Side-chain choices for a nanobody against the UPF0235 protein CKO25_01045

A phenylalanine sits far out in the C-terminal loop of CKO25_01045, a UPF0235 protein from Chromatiaceae, where its large ring stands out among small and polar neighbors. Just upstream runs a stretch rich in prolines and other hydrophobic residues. This protein is the target for the nanobody variants below, each compared with the baseline, meaning the best design up to that point. All structures and outcomes here come from a computational model, so treat them as plausible predictions that no experiment has checked.

Target sequence: MTWSRWRGDALELALHLTARATKDAFIGPAGDAYRVAIKAPPREGQANLSLRRFIAKAFGVPPSRVSLIAGARSRHKRVRIDAPRQFPIPIEPPPRGGSSGDFADTRSH

Starting nanobody: QLQLVESGGGLVQAGGSMRLSCAASRNIRNMLLGWHRQAPGKQRELVAKIFGGIIKYADSVKGRFTISRDNTKNTVYLQMNSLKVEDTAVYYCAARGIGSETSYWGQGTQVTVSS

This is the structural model for those sequences.
């Protein structure tokens, strides 16, 4: 998916933010970004804080594990989520390194 | 380490239904989970997999089988409906953690569909 990628156990999302919504919600993919609505006004800092809180709750992590890595003053934002615990939107698992398929043939005890 | 134990297999008539369970020894919340099967004389094949909000099925089972999970019970399920003789196989539960090269497999449960 072009709007999501894994960097180790961290998930990076490219988001397109719409402020002044009636509620916080995931809207859907649009090209290289996923559209997100945020209830907060479009004032500097307030939308970013509300976005971070919304993302943290949605992915099952505390806000300290969500960082805004690009787009602080833009509606085109990039966020990083460290070790997400749940997935409210379709996220592909990271590929297995060094082998084809989703599961190795050898079992582990 | 993670242990996986399948249950629910057995003998069923064609057209019937069966539900397989796979109990995990610890939390499966952030894992890619799957069901595979191996019929006599055939290679093991993916039946269904689930990760986050994404579910995928082999074409041969679409519309008949449903994978699901219960994170509170650390269990993954395979509901099999409209069973065919061709569904006869040993069914295996598999799990892989995100960012891990290691996959865990159960010992399997036999499903036999009679005509």
């Amino acid at each position: 998916m072009t709007w999501s990628r894994w960097r180790g156990d961290a998930l990076e999302l490219a988001l397109h933010l719409t402020a002044r919504a009636t509620k916080d919600a995931f809207i859907g993919p649009a090209g290289d970004a996923y559209r997100v609505a945020i209830k907060a006004p479009p004032r500097e800092g307030q939308a970013n804080l509300s976005l971070r809180r919304f993302i943290a709750k949605a992915f099952g992590v505390p806000p300290s594990r969500v960082s805004l890595i690009a787009g602080a003053r833009s509606r085109h934002k990039r966020v990083r989520i460290d070790a997400p615990r749940q997935f409210p939107i379709p996220i592909e698992p990271p590929p297995r390194g060094g082998s084809s398929g989703d599961f190795a043939d050898t079992r582990s005890h | 380490q993670l242990q996986l134990v399948e249950s629910g297999g057995g003998l069923v008539q064609a057209g019937g239904s069966m539900r397989l369970s796979c109990a995990a020894s610890r939390n499966i919340r952030n894992m890619l989970l799957g069901w595979h099967r191996q019929a006599p004389g055939k290679q093991r094949e993916l039946v269904a997999k689930i990760f986050g909000g994404i579910i995928k099925y082999a074409d041969s089972v679409k519309g008949r089988f449903t994978i699901s999970r219960d994170n509170t019970k650390n269990t993954v399920y395979l509901q099999m409906n409209s069973l065919k003789v061709e569904d006869t196989a040993v069914y295996y539960c598999a799990a892989r953690g995100i960012g891990s090269e290691t996959s865990y497999w159960g010992q399997g449960t036999q499903v036999t569909v009679s005509s």

Numbering runs sequentially along each chain and follows no antibody scheme. Mutations are always in the binder, here within its recognition loops, CDR1 to CDR3. The starting nanobody is the first baseline, and it has no reliable placement on the target.

The first variant is S100Y in CDR3, where the original serine has no assignable contacts. The mutation is predicted to be tolerated, with no real gain. The complex remains undefined with tyrosine, so a large aromatic at this spot does not appear to supply an anchor.

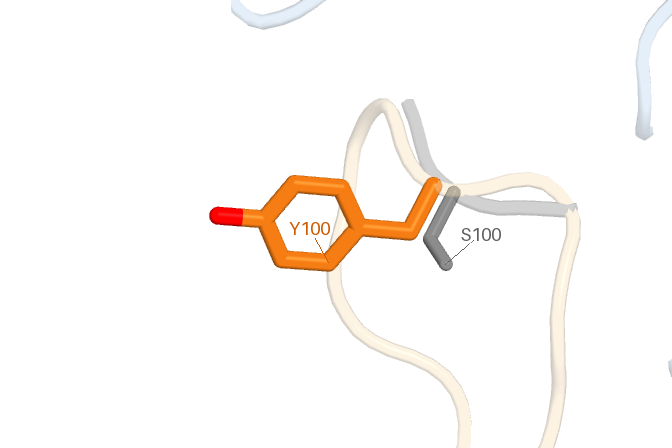
Close-up of S100Y, with the old side chain gray and the new one orange; target residues, blue in these views, are too distant to appear here. The close-ups each come from a single predicted structure, whose polar contacts are dashed; the text counts only contacts that most of the models share.

I54V shortens a CDR2 isoleucine whose partners are likewise unknown. The computed effect is neutral. Val54 is modelled against target Pro90, but that contact brings no clear advantage, and the starting design stays.

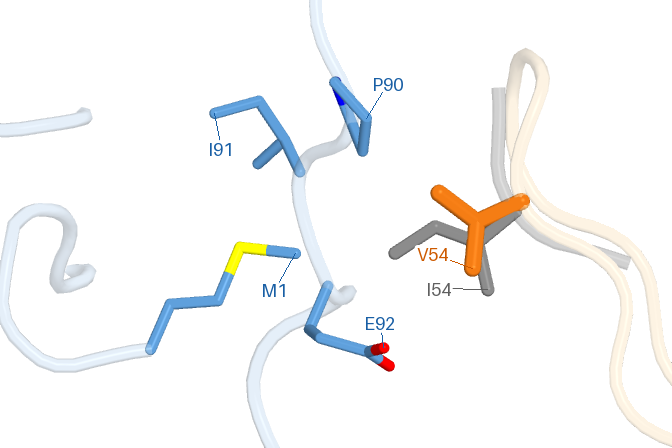
I54V beside target Met1, Pro90, Ile91 and Glu92.

R29I in CDR1 and G52S in CDR2 come together, again at positions with no established contacts. Predicted binding is about unchanged. Ile29 only grazes target Arg85, while Ser52 rests against target Phe87. These contacts may be too modest to matter, and neither mutation is kept.

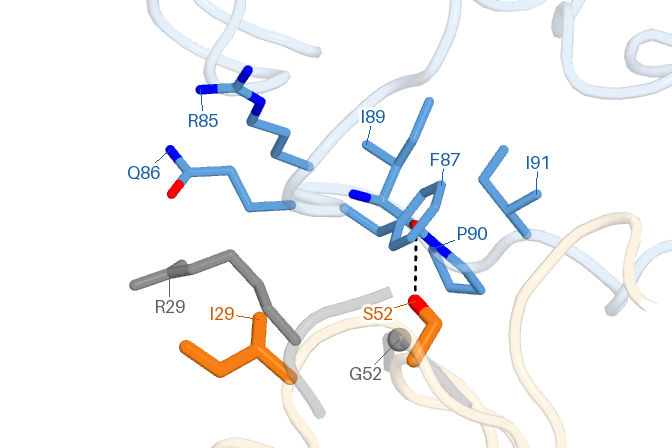
G52S and R29I with target residues including Arg85, Gln86 and Phe87.

L33M in CDR1 is paired with R96K in CDR3, two conservative swaps of residues that have no known partners yet. The pair is computed to be unfavorable. This variant also lacks a dependable binding mode, so contacts cannot explain the decline.

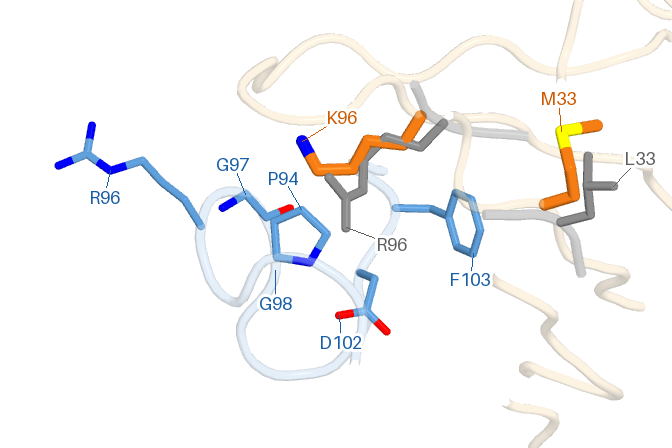
R96K and L33M near target Pro94, Arg96, Asp102 and Phe103.

L32R in CDR1 and E101Q in CDR3 add a positive charge and remove a negative one, still on the unplaced starting design. Together they are predicted to diminish binding. No trustworthy complex emerges to show why, or which mutation is responsible.

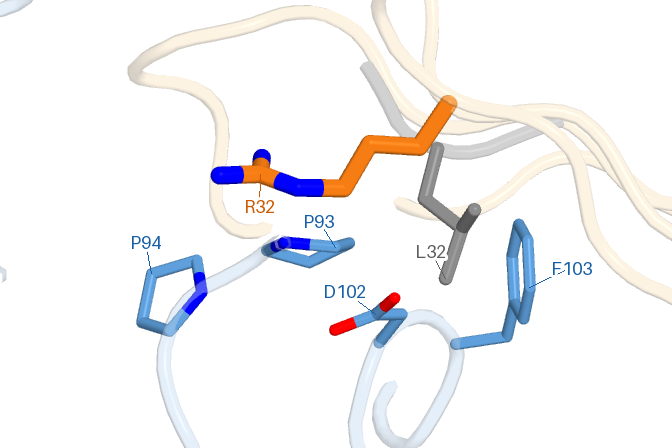
L32R with target Pro93, Pro94, Asp102 and Phe103.

G53V gives a branched side chain to a CDR2 glycine with no defined contacts. It is predicted to boost binding greatly and becomes the baseline. The nanobody now has a definite position, with Val53 against target Ile89 and Pro90. Valine probably supplies a compact nonpolar surface that suits these residues, and it may also restrict a flexible loop. Because this is a single mutation, the gain belongs to position 53.

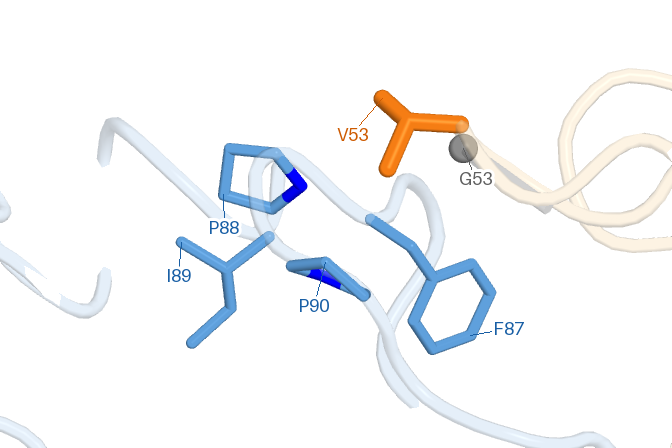
G53V alongside target Phe87, Pro88, Ile89 and Pro90.

V53Y and K56R both alter CDR2, where Val53 touches target Ile89 and Pro90 and Lys56 forms a salt bridge with target Glu92. The combination is predicted to be damaging. Arg56 keeps the bridge, but Tyr53 contacts target Pro88 and Ile89, leaving Pro90, and binder Ile54 loses target Ile91. The bulky ring plausibly shifts the loop, although the two mutations are not separated.

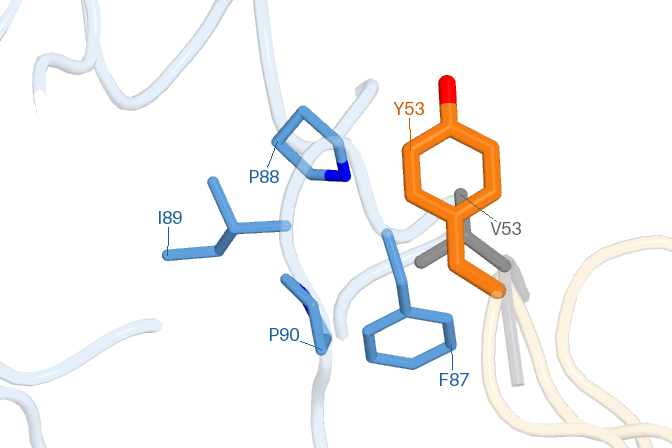
V53Y and the target stretch from Phe87 to Pro90.

E101S replaces a CDR3 glutamate that lies against target Gly97 and hydrogen-bonds to its backbone. The change is predicted to be tolerated, leaving the baseline in place. Ser101 makes only glancing contact with target Arg96 and Ala104. The lost hydrogen bond seems to be worth little, as often happens when water can satisfy the same groups.

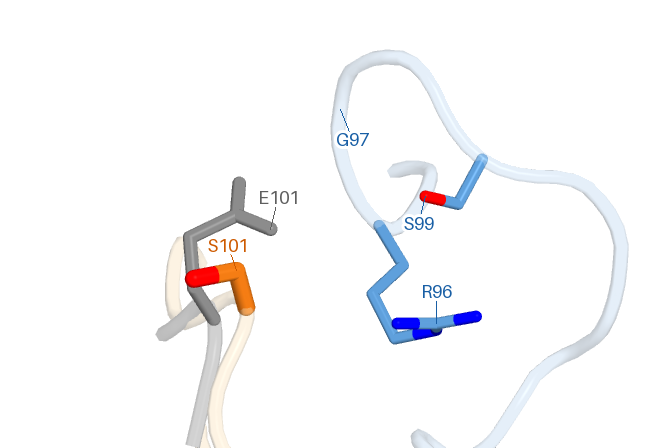
E101S near target Arg96, Gly97 and Ser99.

K49W in CDR2 comes with S103V in CDR3. Lys49 forms a salt bridge with target Asp102, while Ser103 contacts target Phe103 and Ala104 and hydrogen-bonds to the Ala104 backbone. The pair is computed to be about neutral and is not adopted. Trp49 now meets target Pro93 and Phe103, Val103 retains only Phe103, and binder Asn30 gains a hydrogen bond to the target Pro84 backbone. Meanwhile binder Leu32 and Arg96 lose target Asp102, and that arginine also loses Phe103. The gains and losses may simply cancel.

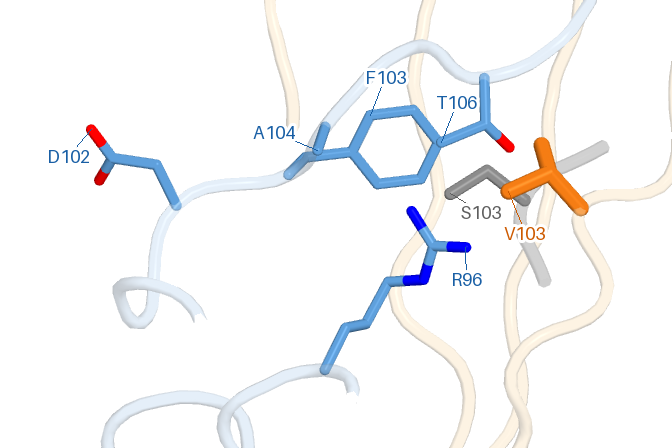
S103V among target Arg96, Asp102, Phe103, Ala104 and Thr106.

F51L removes a CDR2 ring that nestles among target Phe87, Ile91, Glu92 and Pro93. It is predicted to diminish binding sharply. The nanobody no longer settles into a reliable position, which suggests that this baseline depends on the reach of the ring and that the smaller leucine cannot cover the same surface.

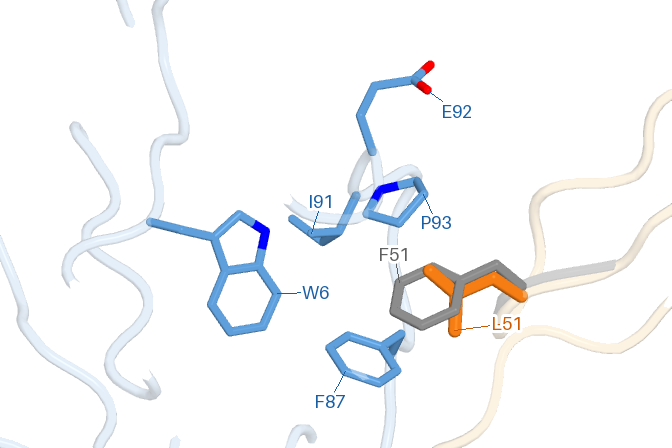
F51L with target Trp6, Phe87, Ile91, Glu92 and Pro93.

L32I and G52D change a CDR1 leucine that contacts target Pro93, Asp102 and Phe103, and a CDR2 glycine that brushes target Phe87. The result is computed to be strongly unfavorable, and the complex again becomes undefined. Isoleucine branches closer to the backbone and may fit poorly, while aspartate would put a charge beside a hydrophobic ring. Either could account for the loss.

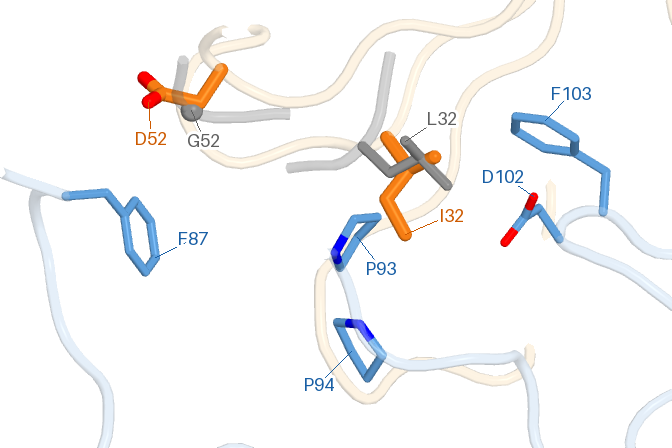
L32I and G52D near target Phe87, Pro93, Asp102 and Phe103.

F51H and S103D replace the ring that spans target Phe87 and Ile91 through Pro93, and the serine beside target Phe103 and Ala104. This variant is predicted to be severely damaging. His51 keeps Phe87 and Pro93 and hydrogen-bonds to the Ile91 backbone, but gives up the packing against Ile91 and Glu92. Asp103 retains the serine's contacts and adds a salt bridge to target Arg96. A polar ring in a nonpolar patch is the likelier problem, though neither mutation is isolated. Extra polar contacts do not guarantee a better design.

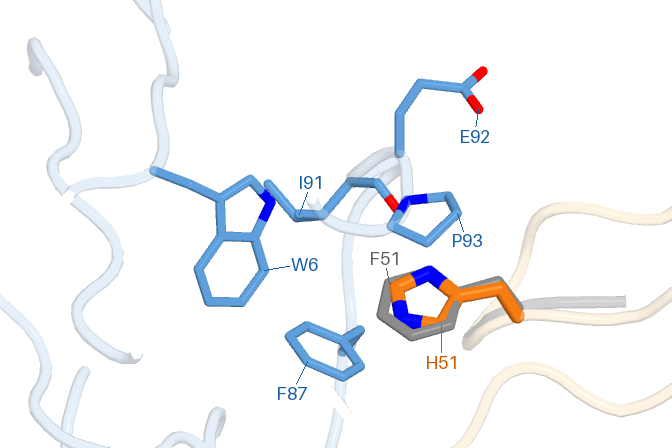
F51H with target Trp6, Phe87, Ile91, Glu92 and Pro93.

I54F in CDR2 and G99Y in CDR3 introduce two aromatics. Ile54 lies along target Pro90, Ile91 and Glu92, whereas Gly99 scarcely reaches target Pro94. The pair is predicted to be advantageous, and both join Val53 in the baseline. Phe54 keeps the same partners, while Tyr99 reaches target Trp6, Asp9 and Ala83 and hydrogen-bonds to the Pro84 backbone. That added surface is an attractive explanation, but Phe54 may contribute too.

The neighbors also adjust. Binder Asn30 trades packing against target Arg85 for a hydrogen bond to its backbone, Lys49 gains a salt bridge to target Glu92, and Ile98 picks up target Pro93. Binder Phe51 no longer rests on target Ile91 or Glu92.

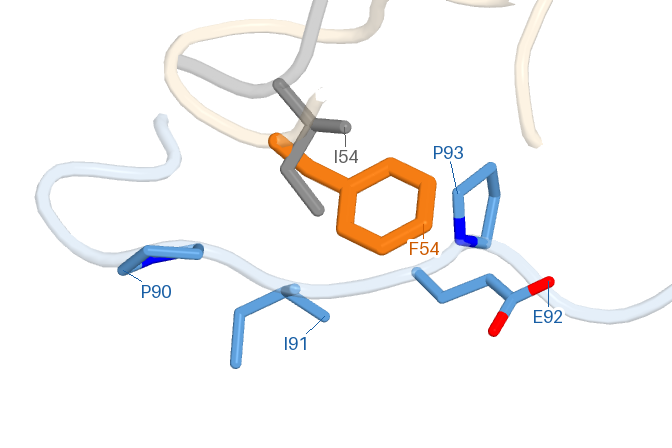
I54F along target Pro90, Ile91, Glu92 and Pro93.

K49N and R96K alter two basic residues. Lys49 bridges to target Glu92 and Asp102. Binder Arg96 hydrogen-bonds to the backbones of target Pro94 and Asp102, and lies against Phe103 and the target's own, similarly charged Arg96. The variant is computed to be unfavorable. Asn49 only skims target Phe103, and Lys96 keeps that ring and the nearby positive charge but loses the hydrogen bonds. Binder Ile98 also loses target Pro93, while Asn30 regains its packing against target Arg85. Removing both sets of polar interactions at once may be what costs this variant.

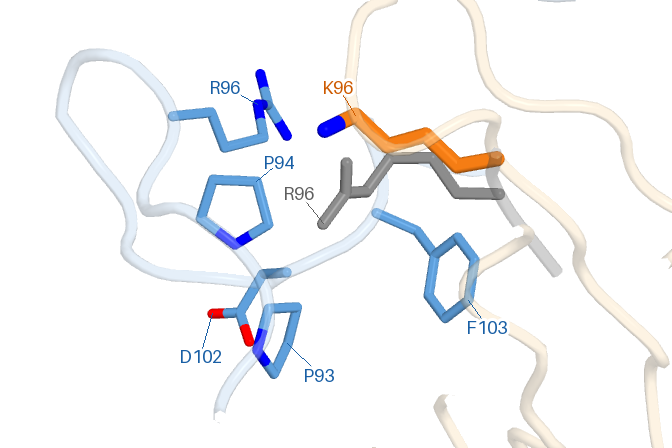
R96K with target Pro93, Pro94, Arg96, Asp102 and Phe103.

F51L returns, this time with I98V in CDR3. In the current baseline Phe51 touches target Phe87 and Pro93, and Ile98 touches the same residues plus target Trp6. The combination is predicted to boost binding, and both mutations are carried forward. Leu51 keeps the ring's partners, and Val98 contacts target Phe87 and Pro94. Binder Val53 gains contact with target Pro88 and a main-chain hydrogen bond to Phe87, although Lys49 loses its bridge to target Glu92 and binder Arg96 its bond to target Pro94.

The contrast with F51L alone shows how much context matters. With Phe54 and Tyr99 present, position 51 already covers less of the target, and trimming two side chains near target Phe87 may let CDR2 seat more closely. The variants cannot distinguish the influence of those aromatics from that of Val98.

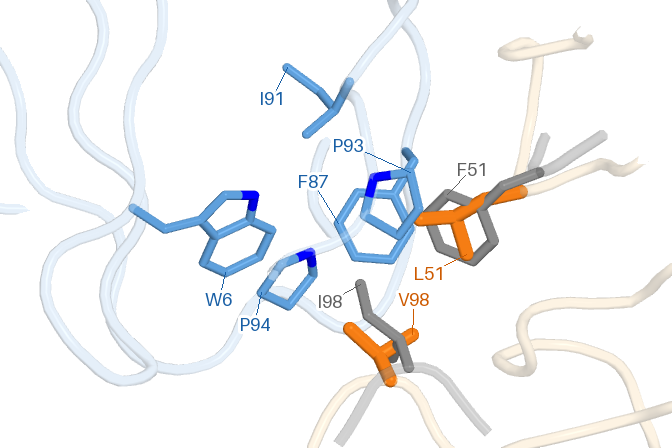
I98V and F51L among target Trp6, Phe87, Ile91, Pro93 and Pro94.

L33G removes a CDR1 side chain from a position that is only marginally in contact with target Phe103. It is predicted to be tolerated, and the baseline is unchanged. Gly33 has the same faint contact, so the leucine apparently adds little to the interface.

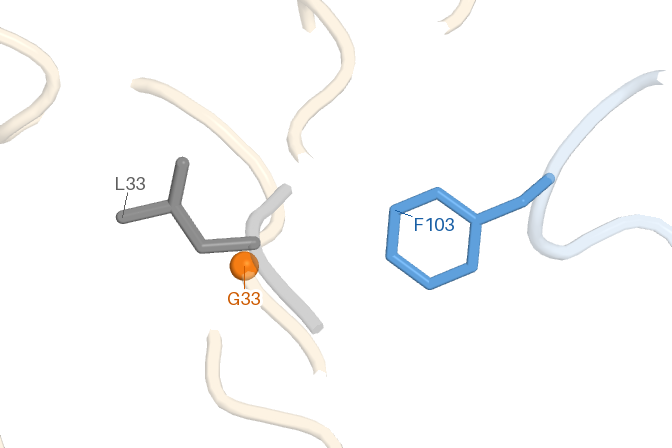
L33G near target Phe103.

V53T is combined with the reversion V98I. Val53 contacts target Pro88, Ile89 and Pro90 and shares a main-chain hydrogen bond with Phe87, while Val98 touches target Phe87 and Pro94. The pair is computed to be highly unfavorable. Ile98 keeps the valine's partners, but Thr53 is left with just a hydrogen bond to the target Ile89 backbone. Threonine is nearly valine's shape, with a hydroxyl replacing a methyl, so lost hydrophobic contact is the likely cause. Added bulk at position 98 could share the blame.

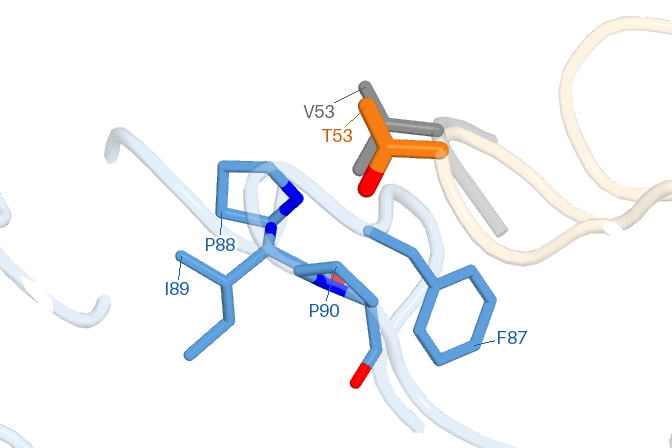
V53T beside target Phe87, Pro88, Ile89 and Pro90.

V53G, on its own, removes the side chain that covers target Pro88 through Pro90. It is predicted to diminish binding greatly. Gly53 still makes the main-chain hydrogen bond with target Phe87, but the packing is gone. That bond is evidently not enough, and the other retained mutations do not make up for the valine.

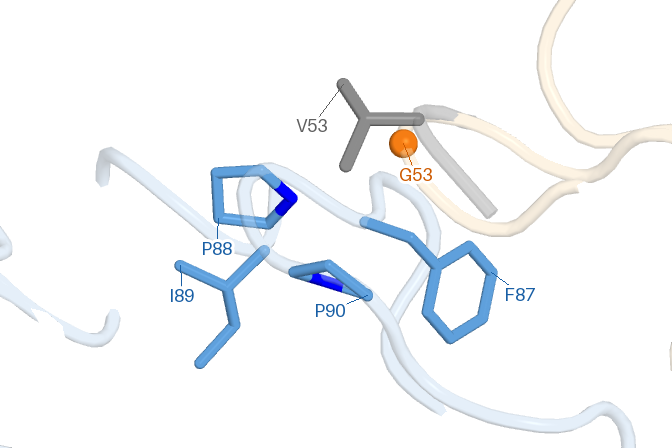
V53G with target residues Phe87 through Pro90.

A95F and R96K change adjacent CDR3 residues. Ala95 lightly touches target Phe103, while binder Arg96 lies against target Arg96 and Phe103 and hydrogen-bonds to the Asp102 backbone. The pair is predicted to be tolerated without benefit and is not kept. Phe95 hardly engages Phe103 despite its size. Lys96 keeps that ring and stays near the target's positive charge, but loses the hydrogen bond. Arginine thus seems replaceable here, which hints that the earlier losses involving R96K depend on its companion mutations or on the baseline.

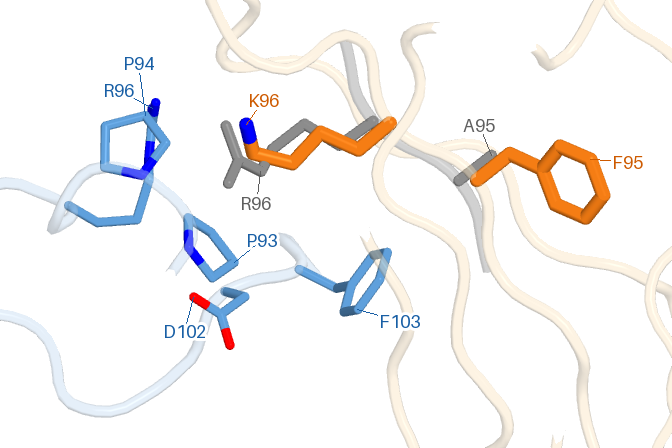
R96K and A95F near target Pro94, Arg96, Asp102 and Phe103.

The best design overall carries F51L, G53V, I54F, I98V and G99Y. Together these are predicted to boost binding greatly over the start, and the interface is modelled with confidence.

Final nanobody: QLQLVESGGGLVQAGGSMRLSCAASRNIRNMLLGWHRQAPGKQRELVAKILGVFIKYADSVKGRFTISRDNTKNTVYLQMNSLKVEDTAVYYCAARGVYSETSYWGQGTQVTVSS

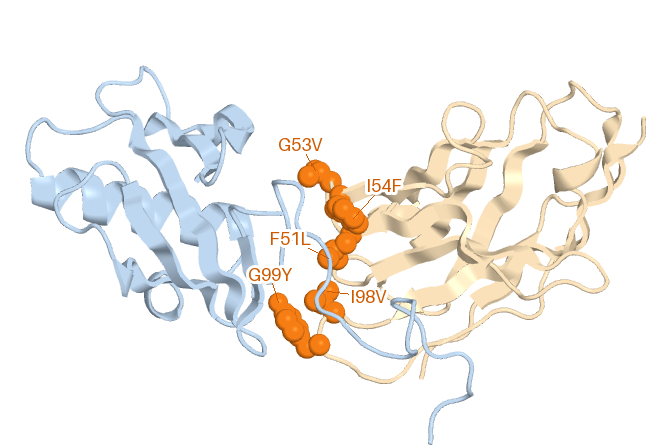
The whole final complex, with the target pale blue, the binder pale orange and the side chains that differ from the start as orange spheres.

Against this target, the predictions favor a closely fitted hydrophobic surface along the loop from Phe87 to Pro94. Binder position 53 has the clearest preference, a compact nonpolar valine against target Pro88, Ile89 and Pro90. Beside it, Phe54 covers target Pro90 through Pro93 and reaches Met1. Leu51 and Val98 share target Phe87 and are best sized together, since leucine at 51 is favorable only in the later context. Tyr99 extends the interface to target Trp6, Asp9, Ala83 and the Pro84 backbone, though its benefit is seen only together with Phe54.

The other center of the modelled interface is target Phe103, the phenylalanine far out in the loop. Binder Leu32, Ala94, Arg96 and Ser103 surround it, along with framework residues His36 and Trp105. Polar contacts line the edges, including the salt bridge from Lys49 to target Asp102 and hydrogen bonds to the target backbone at Arg85, Asp102 and Ala104. The substitutions tried at binder positions 29, 33, 95, 100 and 101 offer no gain.

The predictions argue most directly against glycine at binder position 53, and against shrinking Phe51 without the accompanying changes. On the weaker evidence of paired mutations, they also disfavor threonine or tyrosine at 53, histidine at 51, aspartate at 52, replacing Leu32, and stripping the polar contacts of positions 49 and 96 together.